# Editing a nanobody against a Halomonadaceae cysteine methyltransferase

The target is a cysteine methyltransferase from Halomonadaceae: MRAQLREQVTTIIARIPSGRVTTYGRIAKMTEGATARSVGAVLRTLPAGHQLPWYRVVAAGGRLADHEGAVEQRQQLAAEGIMFDERGRIPSHYFWPD

The starting nanobody, numbered sequentially along its chain: EVQLVESGGGVVQPGGSLRLSCAASGFTLSDYRMYWYRQAAGIERELIASIDNDGNTNYVDSVKGRFTISRDNSENTMYLQMNSLRAEDTGLYYCAKIDVLGFTDDGHWDLRKYWGQGTLVTVSS

The two are predicted to dock like this:
Amino acid sequence: MRAQLREQVTTIIARIPSGRVTTYGRIAKMTEGATARSVGAVLRTLPAGHQLPWYRVVAAGGRLADHEGAVEQRQQLAAEGIMFDERGRIPSHYFWPD
Amino acid sequence: EVQLVESGGGVVQPGGSLRLSCAASGFTLSDYRMYWYRQAAGIERELIASIDNDGNTNYVDSVKGRFTISRDNSENTMYLQMNSLRAEDTGLYYCAKIDVLGFTDDGHWDLRKYWGQGTLVTVSS
Repeated sequence: MRAQLREQVTTIIARIPSGRVTTYGRIAKMTEGATARSVGAVLRTLPAGHQLPWYRVVAAGGRLADHEGAVEQRQQLAAEGIMFDERGRIPSHYFWPD
Repeated sequence: EVQLVESGGGVVQPGGSLRLSCAASGFTLSDYRMYWYRQAAGIERELIASIDNDGNTNYVDSVKGRFTISRDNSENTMYLQMNSLRAEDTGLYYCAKIDVLGFTDDGHWDLRKYWGQGTLVTVSS
């Protein structure tokens, strides 16, 4: 894992606006040459206890996973004003960048 | 080692005010995003307010404009000022710290949540 990619990924995540979300693929497109898989690898290397807005990073299509972390992620996004659709997905207009 | 102790709950009439405190030990409170949750009878704990390490705050709609989260870094203490209280605000109030432990191969976040014991707020005439 290159330290340069980690710095790019963490900088992008830190800049996600409140009330907006992004995906691993969108993060990758904002870096030079990264893939969603390589962004995921960077996320796995982050030190425990980081204060990045982790909950603003979601899977493609705006679906949240069906586990305990997703319950908290949903609550955090709702507290920032995100309104989920009837299928529990995040509408596309919340996705950053435009 | 991480400990959170809520206090300041009590019985108030509708329209009244209370100030809750969350005393933290084992970590520097201002370095972390901190949260207030509440739990009414028969429902799960619900996030109501948060303050991040930069001091930015967020509130759910049901408390926005009535509740104010703040902190005093010299006392390592977080507060929830609750004004214009309503019967629906009755419940146990918890402060929380949520640590991100990691990110899994399955693409989800592993979390550890720390809670206090809760402080009871009863809004009753």

All structures and effects here come from comparing computed models of the complex, and none is measured.

Step 1. Y59M+G107F is predicted to bind better than the starting design and becomes the template. In CDR3, G107 offers only a backbone hydrogen bond to target Y24, whereas F107 lays a ring against target Y24, A36, R37 and G40. Binder F103 also reaches target G40, although binder W109 loses its hydrogen bond to the backbone of target W54. Position 59 in CDR2 only grazes target A79 with either side chain. The added aromatic packing is the likelier source of the gain, but this step does not separate the edits.

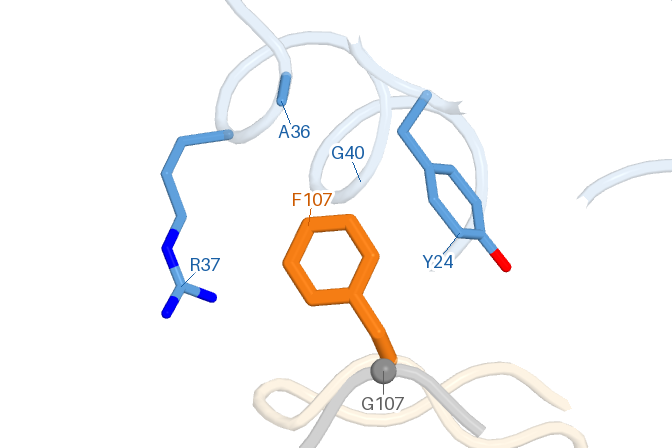
G107F beside target Y24, A36, R37 and G40, with the old side chain in gray, the new one in orange and target residues in blue. Each close-up shows one of several predicted models, with close polar atoms joined by dashes; the text follows the consensus of the predictions, so the two can differ.

Step 2. With K113Y in CDR3, predicted affinity is higher, and the edit is kept. The lysine forms a salt bridge with E72 on a target helix, while the tyrosine hydrogen-bonds to the same glutamate and still rests against it. A positive charge is evidently not required here. A stiff ring with a hydroxyl at its tip may hold the glutamate better than a flexible chain does.

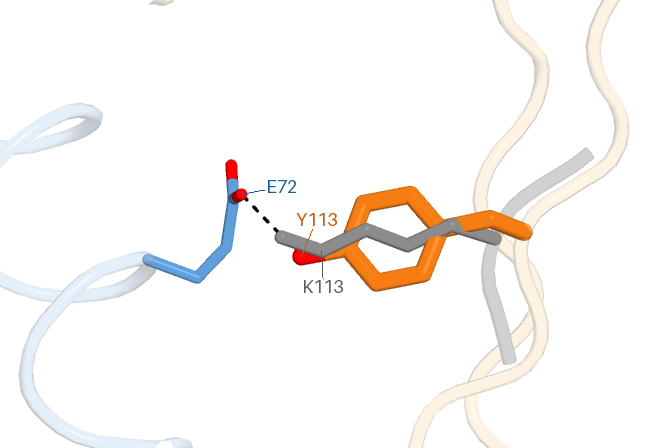
K113Y next to target E72.

Step 3. I98V+F103Y+Y113F, all in CDR3, is predicted to bind far worse, so the template stays. The shorter V98 gives up the isoleucine's faint contact with target E72 and Q76. Y103 gains a hydrogen bond to target Y24, but it and binder F107 both leave target G40. F113 still lies against target E72 but lacks the hydroxyl that bonds to it. Any of these losses could contribute, and their shares are unresolved.

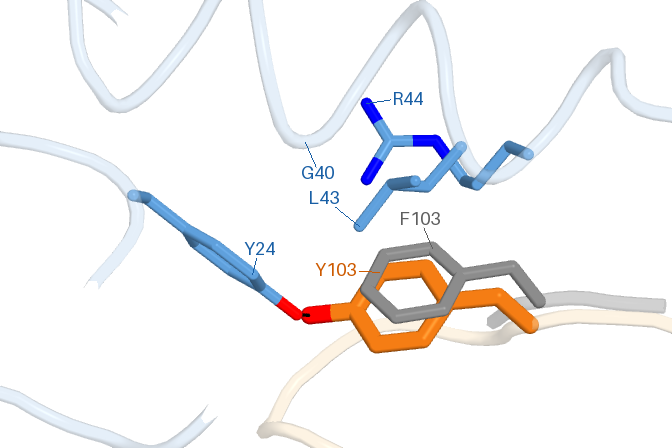
F103Y among target Y24, G40, L43 and R44.

Step 4. For F103Y+F107I, the predicted effect is strongly negative, and neither edit is kept. Y103 touches the same target residues as the phenylalanine. I107, however, loses the ring's contacts with target Y24, A36 and G40 and merely brushes target A59 and A65. Packing also disappears between binder D105 and target R44, and between binder W109 and target H50. A shorter, branched side chain probably cannot cover the surface that the ring covers, though F103Y may share the cost.

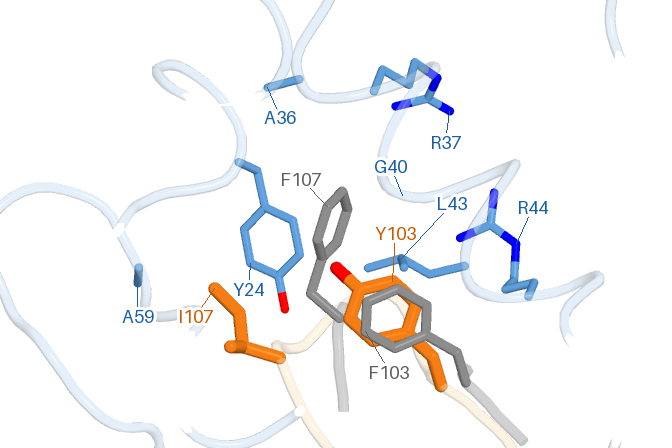
F103Y+F107I with target Y24, A36, R37, G40, L43, R44 and A59.

Step 5. N53S+T104S leaves predicted affinity about the same, and the template is unchanged. Position 53 in CDR2 has no lasting target contact as either asparagine or serine, and position 104 in CDR3 only skims target R44 before and after. Exchanging small polar side chains at the edge of this interface appears to matter little.

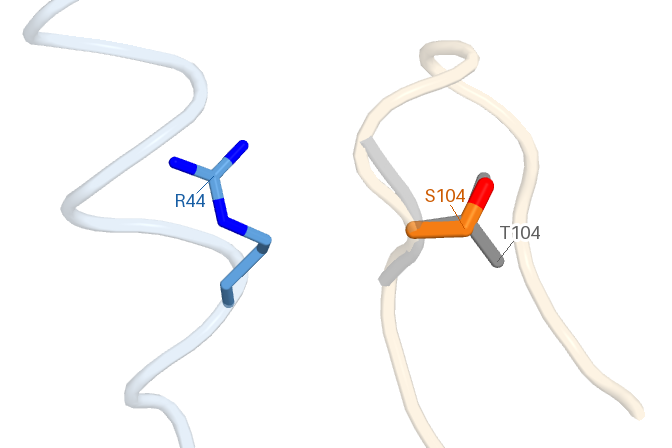
T104S near target R44.

Step 6. F103Y on its own is predicted to destabilize the complex and is not adopted. The tyrosine keeps the ring's contacts with target Y24, G40, L43 and R44, so the differences lie with its neighbors. Binder D105 no longer packs against target R44, and binder F107 trades target G40 for A59. In this template, making room for the hydroxyl seems to disturb the surrounding loop, which may account for part of the losses in steps 3 and 4.

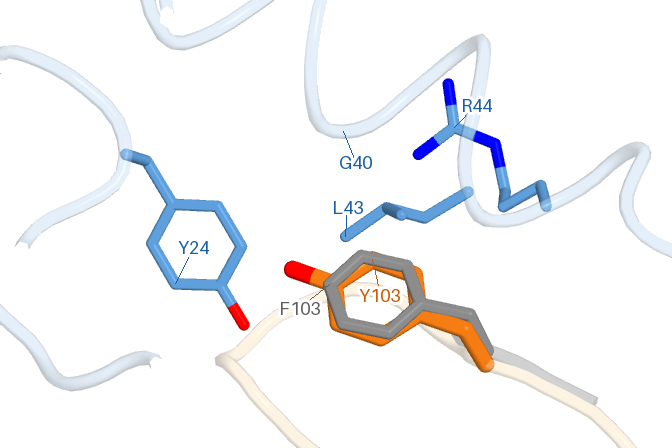
F103Y with target Y24, G40, L43 and R44 around it.

Step 7. Y32G+H108S+W109F gives much lower predicted affinity and is set aside. In CDR1, G32 retains little of the tyrosine's contact with target Q51. In CDR3, S108 still touches target H67 but loses the histidine's hydrogen bond to it. F109 stays on target W54 and meets Q73, but does not reach target L43 and H50 as the larger tryptophan does. Each edit shrinks a contacting side chain, so the loss is plausibly cumulative.

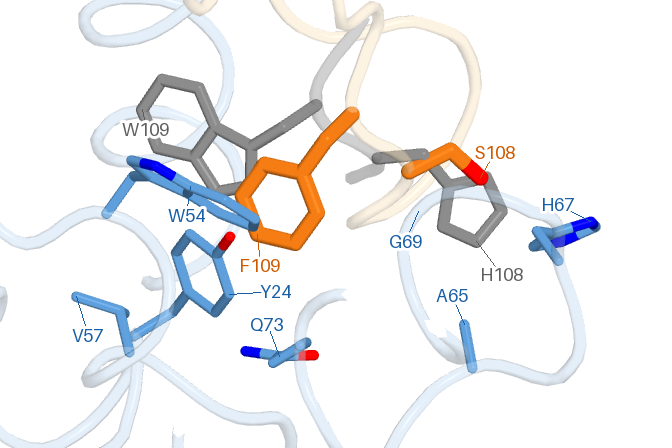
H108S+W109F with target Y24, W54, V57, A65, H67, G69 and Q73.

Step 8. The predicted effect of D31L in CDR1 is neutral, and the template keeps its aspartate. Both residues make only glancing contact with target Q51. That is probably why replacing a charge with a hydrophobic group makes so little difference in this pose.

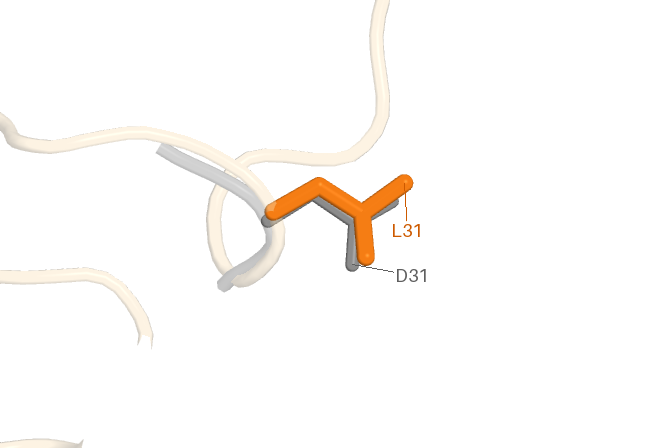
D31L, with no target residue close enough to be drawn.

Step 9. Y32H+N58D+Y113H is predicted to bind worse and is dropped. H32 replaces the tyrosine's packing against target Q51 with a hydrogen bond, and H113 preserves both the packing and the hydrogen bond at target E72. In CDR2, D58 still lies against target E80, but now brings a negative charge up to another. This repulsion is the most visible liability, although the smaller rings at binder positions 32 and 113 may also matter.

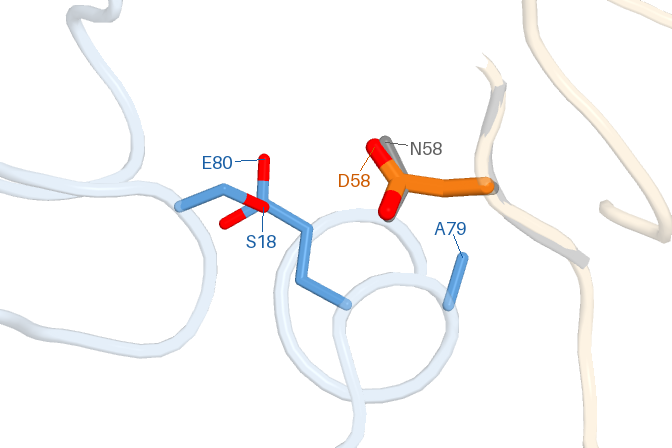
N58D near target S18, A79 and E80.

Step 10. I98F+D105T+Y113E is predicted to destabilize the complex severely, and the template stands. The variant cannot be placed reliably on the target, so only the old contacts offer clues. T105 cannot form the aspartate's salt bridge with target R44, and E113 would put an acid where the tyrosine bonds to target E72. F98 might also crowd the space near target E72 and Q76.

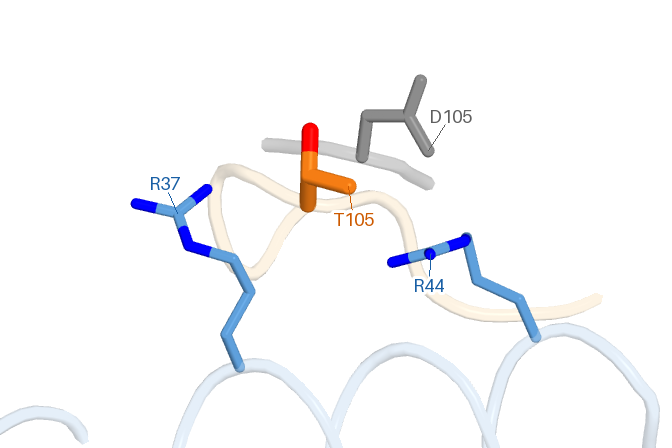
D105T with target R37 and R44.

Step 11. With F103W, predicted affinity is lower, so F103 remains. The tryptophan holds on to target L43 and R44 but loses target Y24 and G40. Binder F107 also comes away from target G40, and binder W109 from target H50. The indole appears too bulky to settle among these helical residues as a single ring does.

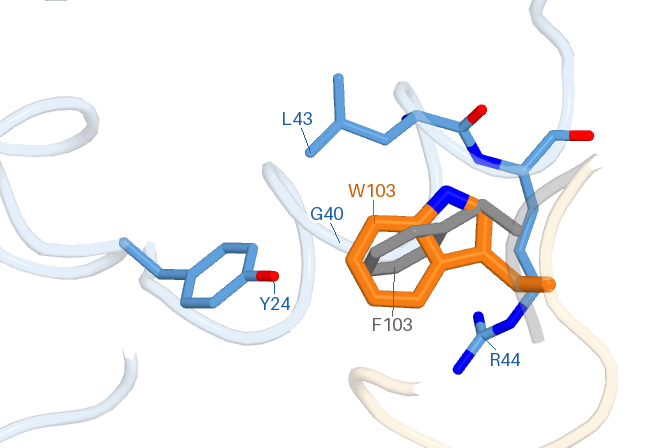
F103W among target Y24, G40, L43 and R44.

Step 12. F107G, a return to the starting residue, has a negative predicted effect, and the template retains F107. Packing against target Y24, A36 and G40 dwindles to a light touch on Y24. Binder N58, F103 and D105 lose their packing against target E80, G40 and R44, respectively, despite a new hydrogen bond from binder R33 to target Y55. This edit isolates the value of the ring introduced in step 1 and suggests that it also helps seat its neighbors.

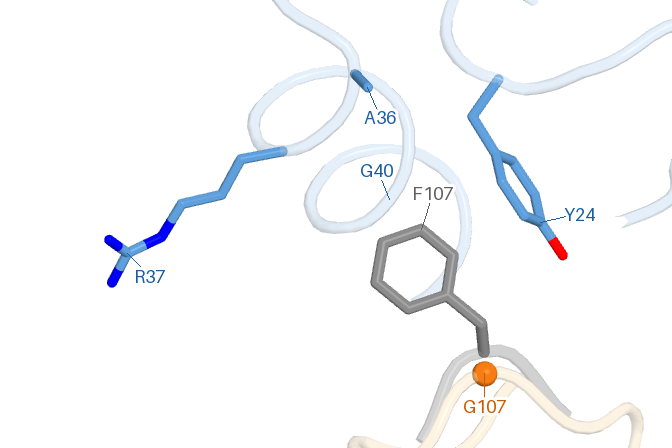
F107G beside target Y24, A36, R37 and G40.

Step 13. R33P+F103Y+D105G is predicted to stabilize the complex, and all three edits enter the template. In CDR1, P33 has no steady target contact: the arginine's backbone hydrogen bond to target Q51 goes, but so does its positive charge near target R56. Target Q51 bonds instead to binder N53 and the backbone of binder D31. In CDR3, Y103 leaves target G40 and hydrogen-bonds to target Y24, while G105 gives up the salt bridge with target R44. Binder F107 shifts from target G40 to V57, and binder W109 loses target H50. Since F103Y alone is unfavorable in step 6, the other edits either outweigh it or change its fit. Relief of charge repulsion could contribute, as could a glycine that lets the loop accommodate the tyrosine.

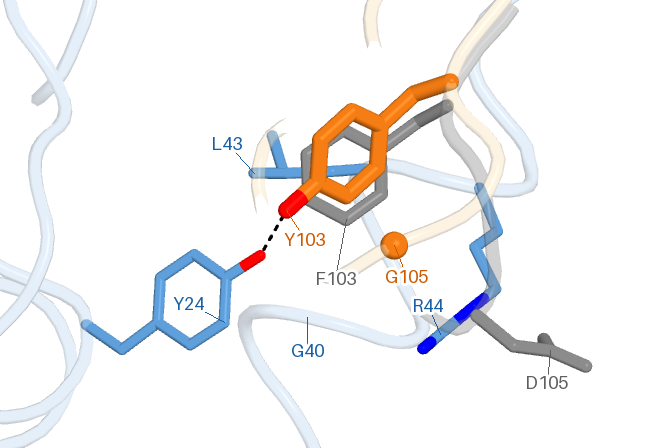
F103Y+D105G with target Y24, G40, L43 and R44.

Step 14. V100I+Y103F+Y113R is predicted to bind far worse than the new template and is not kept. I100 preserves the valine's backbone hydrogen bond with target G49 and its packing against target H50 and W54. F103 regains target G40 but loses the bond to target Y24, and binder F107 lifts off the target loop at V57, V58 and A59. R113 forms a salt bridge with target E72 in place of the tyrosine's packing and hydrogen bond. New contacts elsewhere, with target H50 and Q75, do not compensate. The result agrees with the preference for tyrosine over a cation in step 2, but no single edit can be blamed.

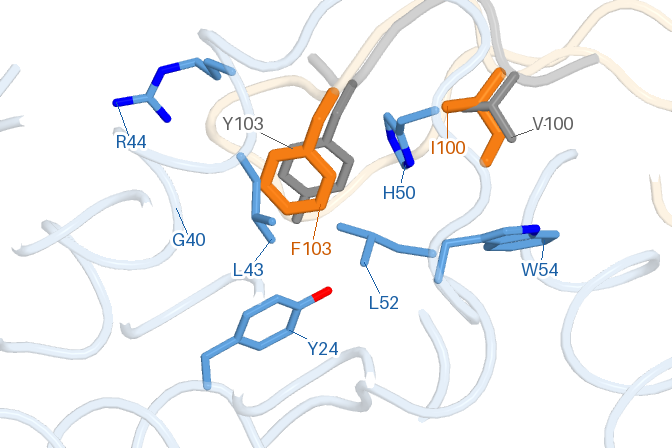
V100I+Y103F with target Y24, G40, L43, R44, H50, L52 and W54.

Step 15. D31L, applied to the current template, lowers predicted affinity, so D31 stays. The hydrogen bond to target Q51 survives, as it uses the backbone. The changes appear in CDR3, where binder Y103 exchanges its bond to target Y24 for contact with G40, and binder F107 loses target V57 and V58. Local contacts do not explain this distant shift. An edit that is neutral in step 8 can thus carry a cost once other residues have changed.

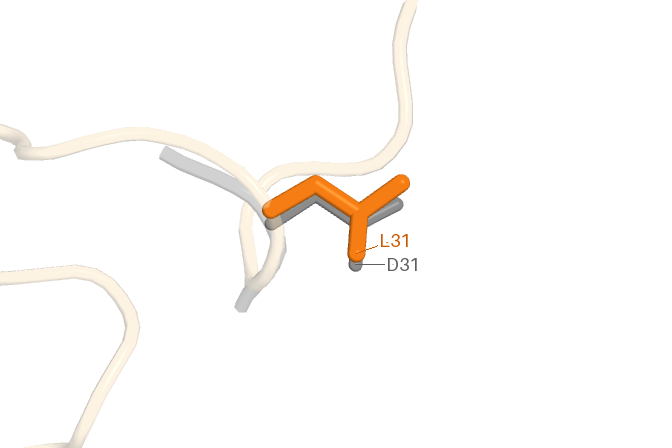
D31L, shown without target residues because none is near enough.

Step 16. For Y35L+Y113G, the predicted effect is strongly negative, and the template is retained. No dependable pose emerges for the variant. In the template, Y35 of CDR1 rests against target Q76, and binder Y113 packs and bonds with target E72. Removing both rings probably strips much of the support from this helical stretch, though their separate contributions are unknown.

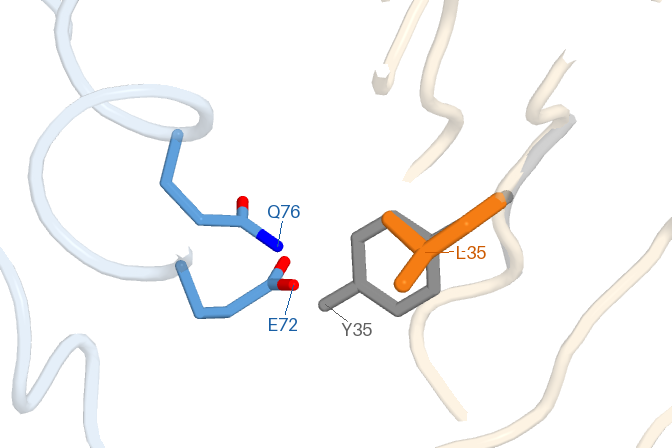
Y35L laid onto the template's pose, with target E72 and Q76.

The best design overall is the template from step 13. It differs from the start by R33P+Y59M+F103Y+D105G+G107F+K113Y and is predicted to bind far better, with a confidently modelled interface.

Its sequence is: EVQLVESGGGVVQPGGSLRLSCAASGFTLSDYPMYWYRQAAGIERELIASIDNDGNTNMVDSVKGRFTISRDNSENTMYLQMNSLRAEDTGLYYCAKIDVLGYTGDFHWDLRYYWGQGTLVTVSS

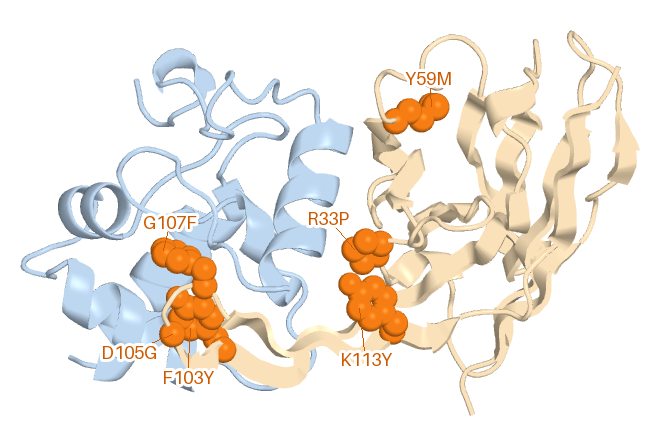
The whole final complex, with the target in pale blue, the binder in pale orange and side chains that differ from the start as orange spheres.

Against this target, the predictions favor a CDR3 rich in aromatic side chains. The clearest evidence is for phenylalanine at binder position 107, which ends up covering target Y24 and the loop from V57 to A59, and tyrosine at 113, which both packs and hydrogen-bonds with target E72. Binder position 103 suits a single ring against target Y24, L43 and R44: phenylalanine is preferred while binder R33 and D105 are present, and tyrosine appears in an improved design only alongside R33P+D105G. Hydrophobic binder residues V100, W109 and L111 gather around target W54, and binder H108 meets target H67. Binder Y35, Y37, L47, N58, V60 and I98 line the helical target surface from E72 to E80, while binder N53 and the D31 backbone bond to target Q51. Most of these supporting roles rest on modelled contacts rather than isolated edits.

The predictions disfavor tryptophan at binder position 103, loss of the ring at 107 and, in the final setting, leucine at 31. Less certainly, because the edits come in groups, they argue against shrinking binder Y35, H108 or W109, replacing binder Y113, and placing like charges beside target R56, E72 or E80. Salt bridges appear dispensable when packing and hydrogen bonds take their place, since the best design gives up those to target R44 and E72.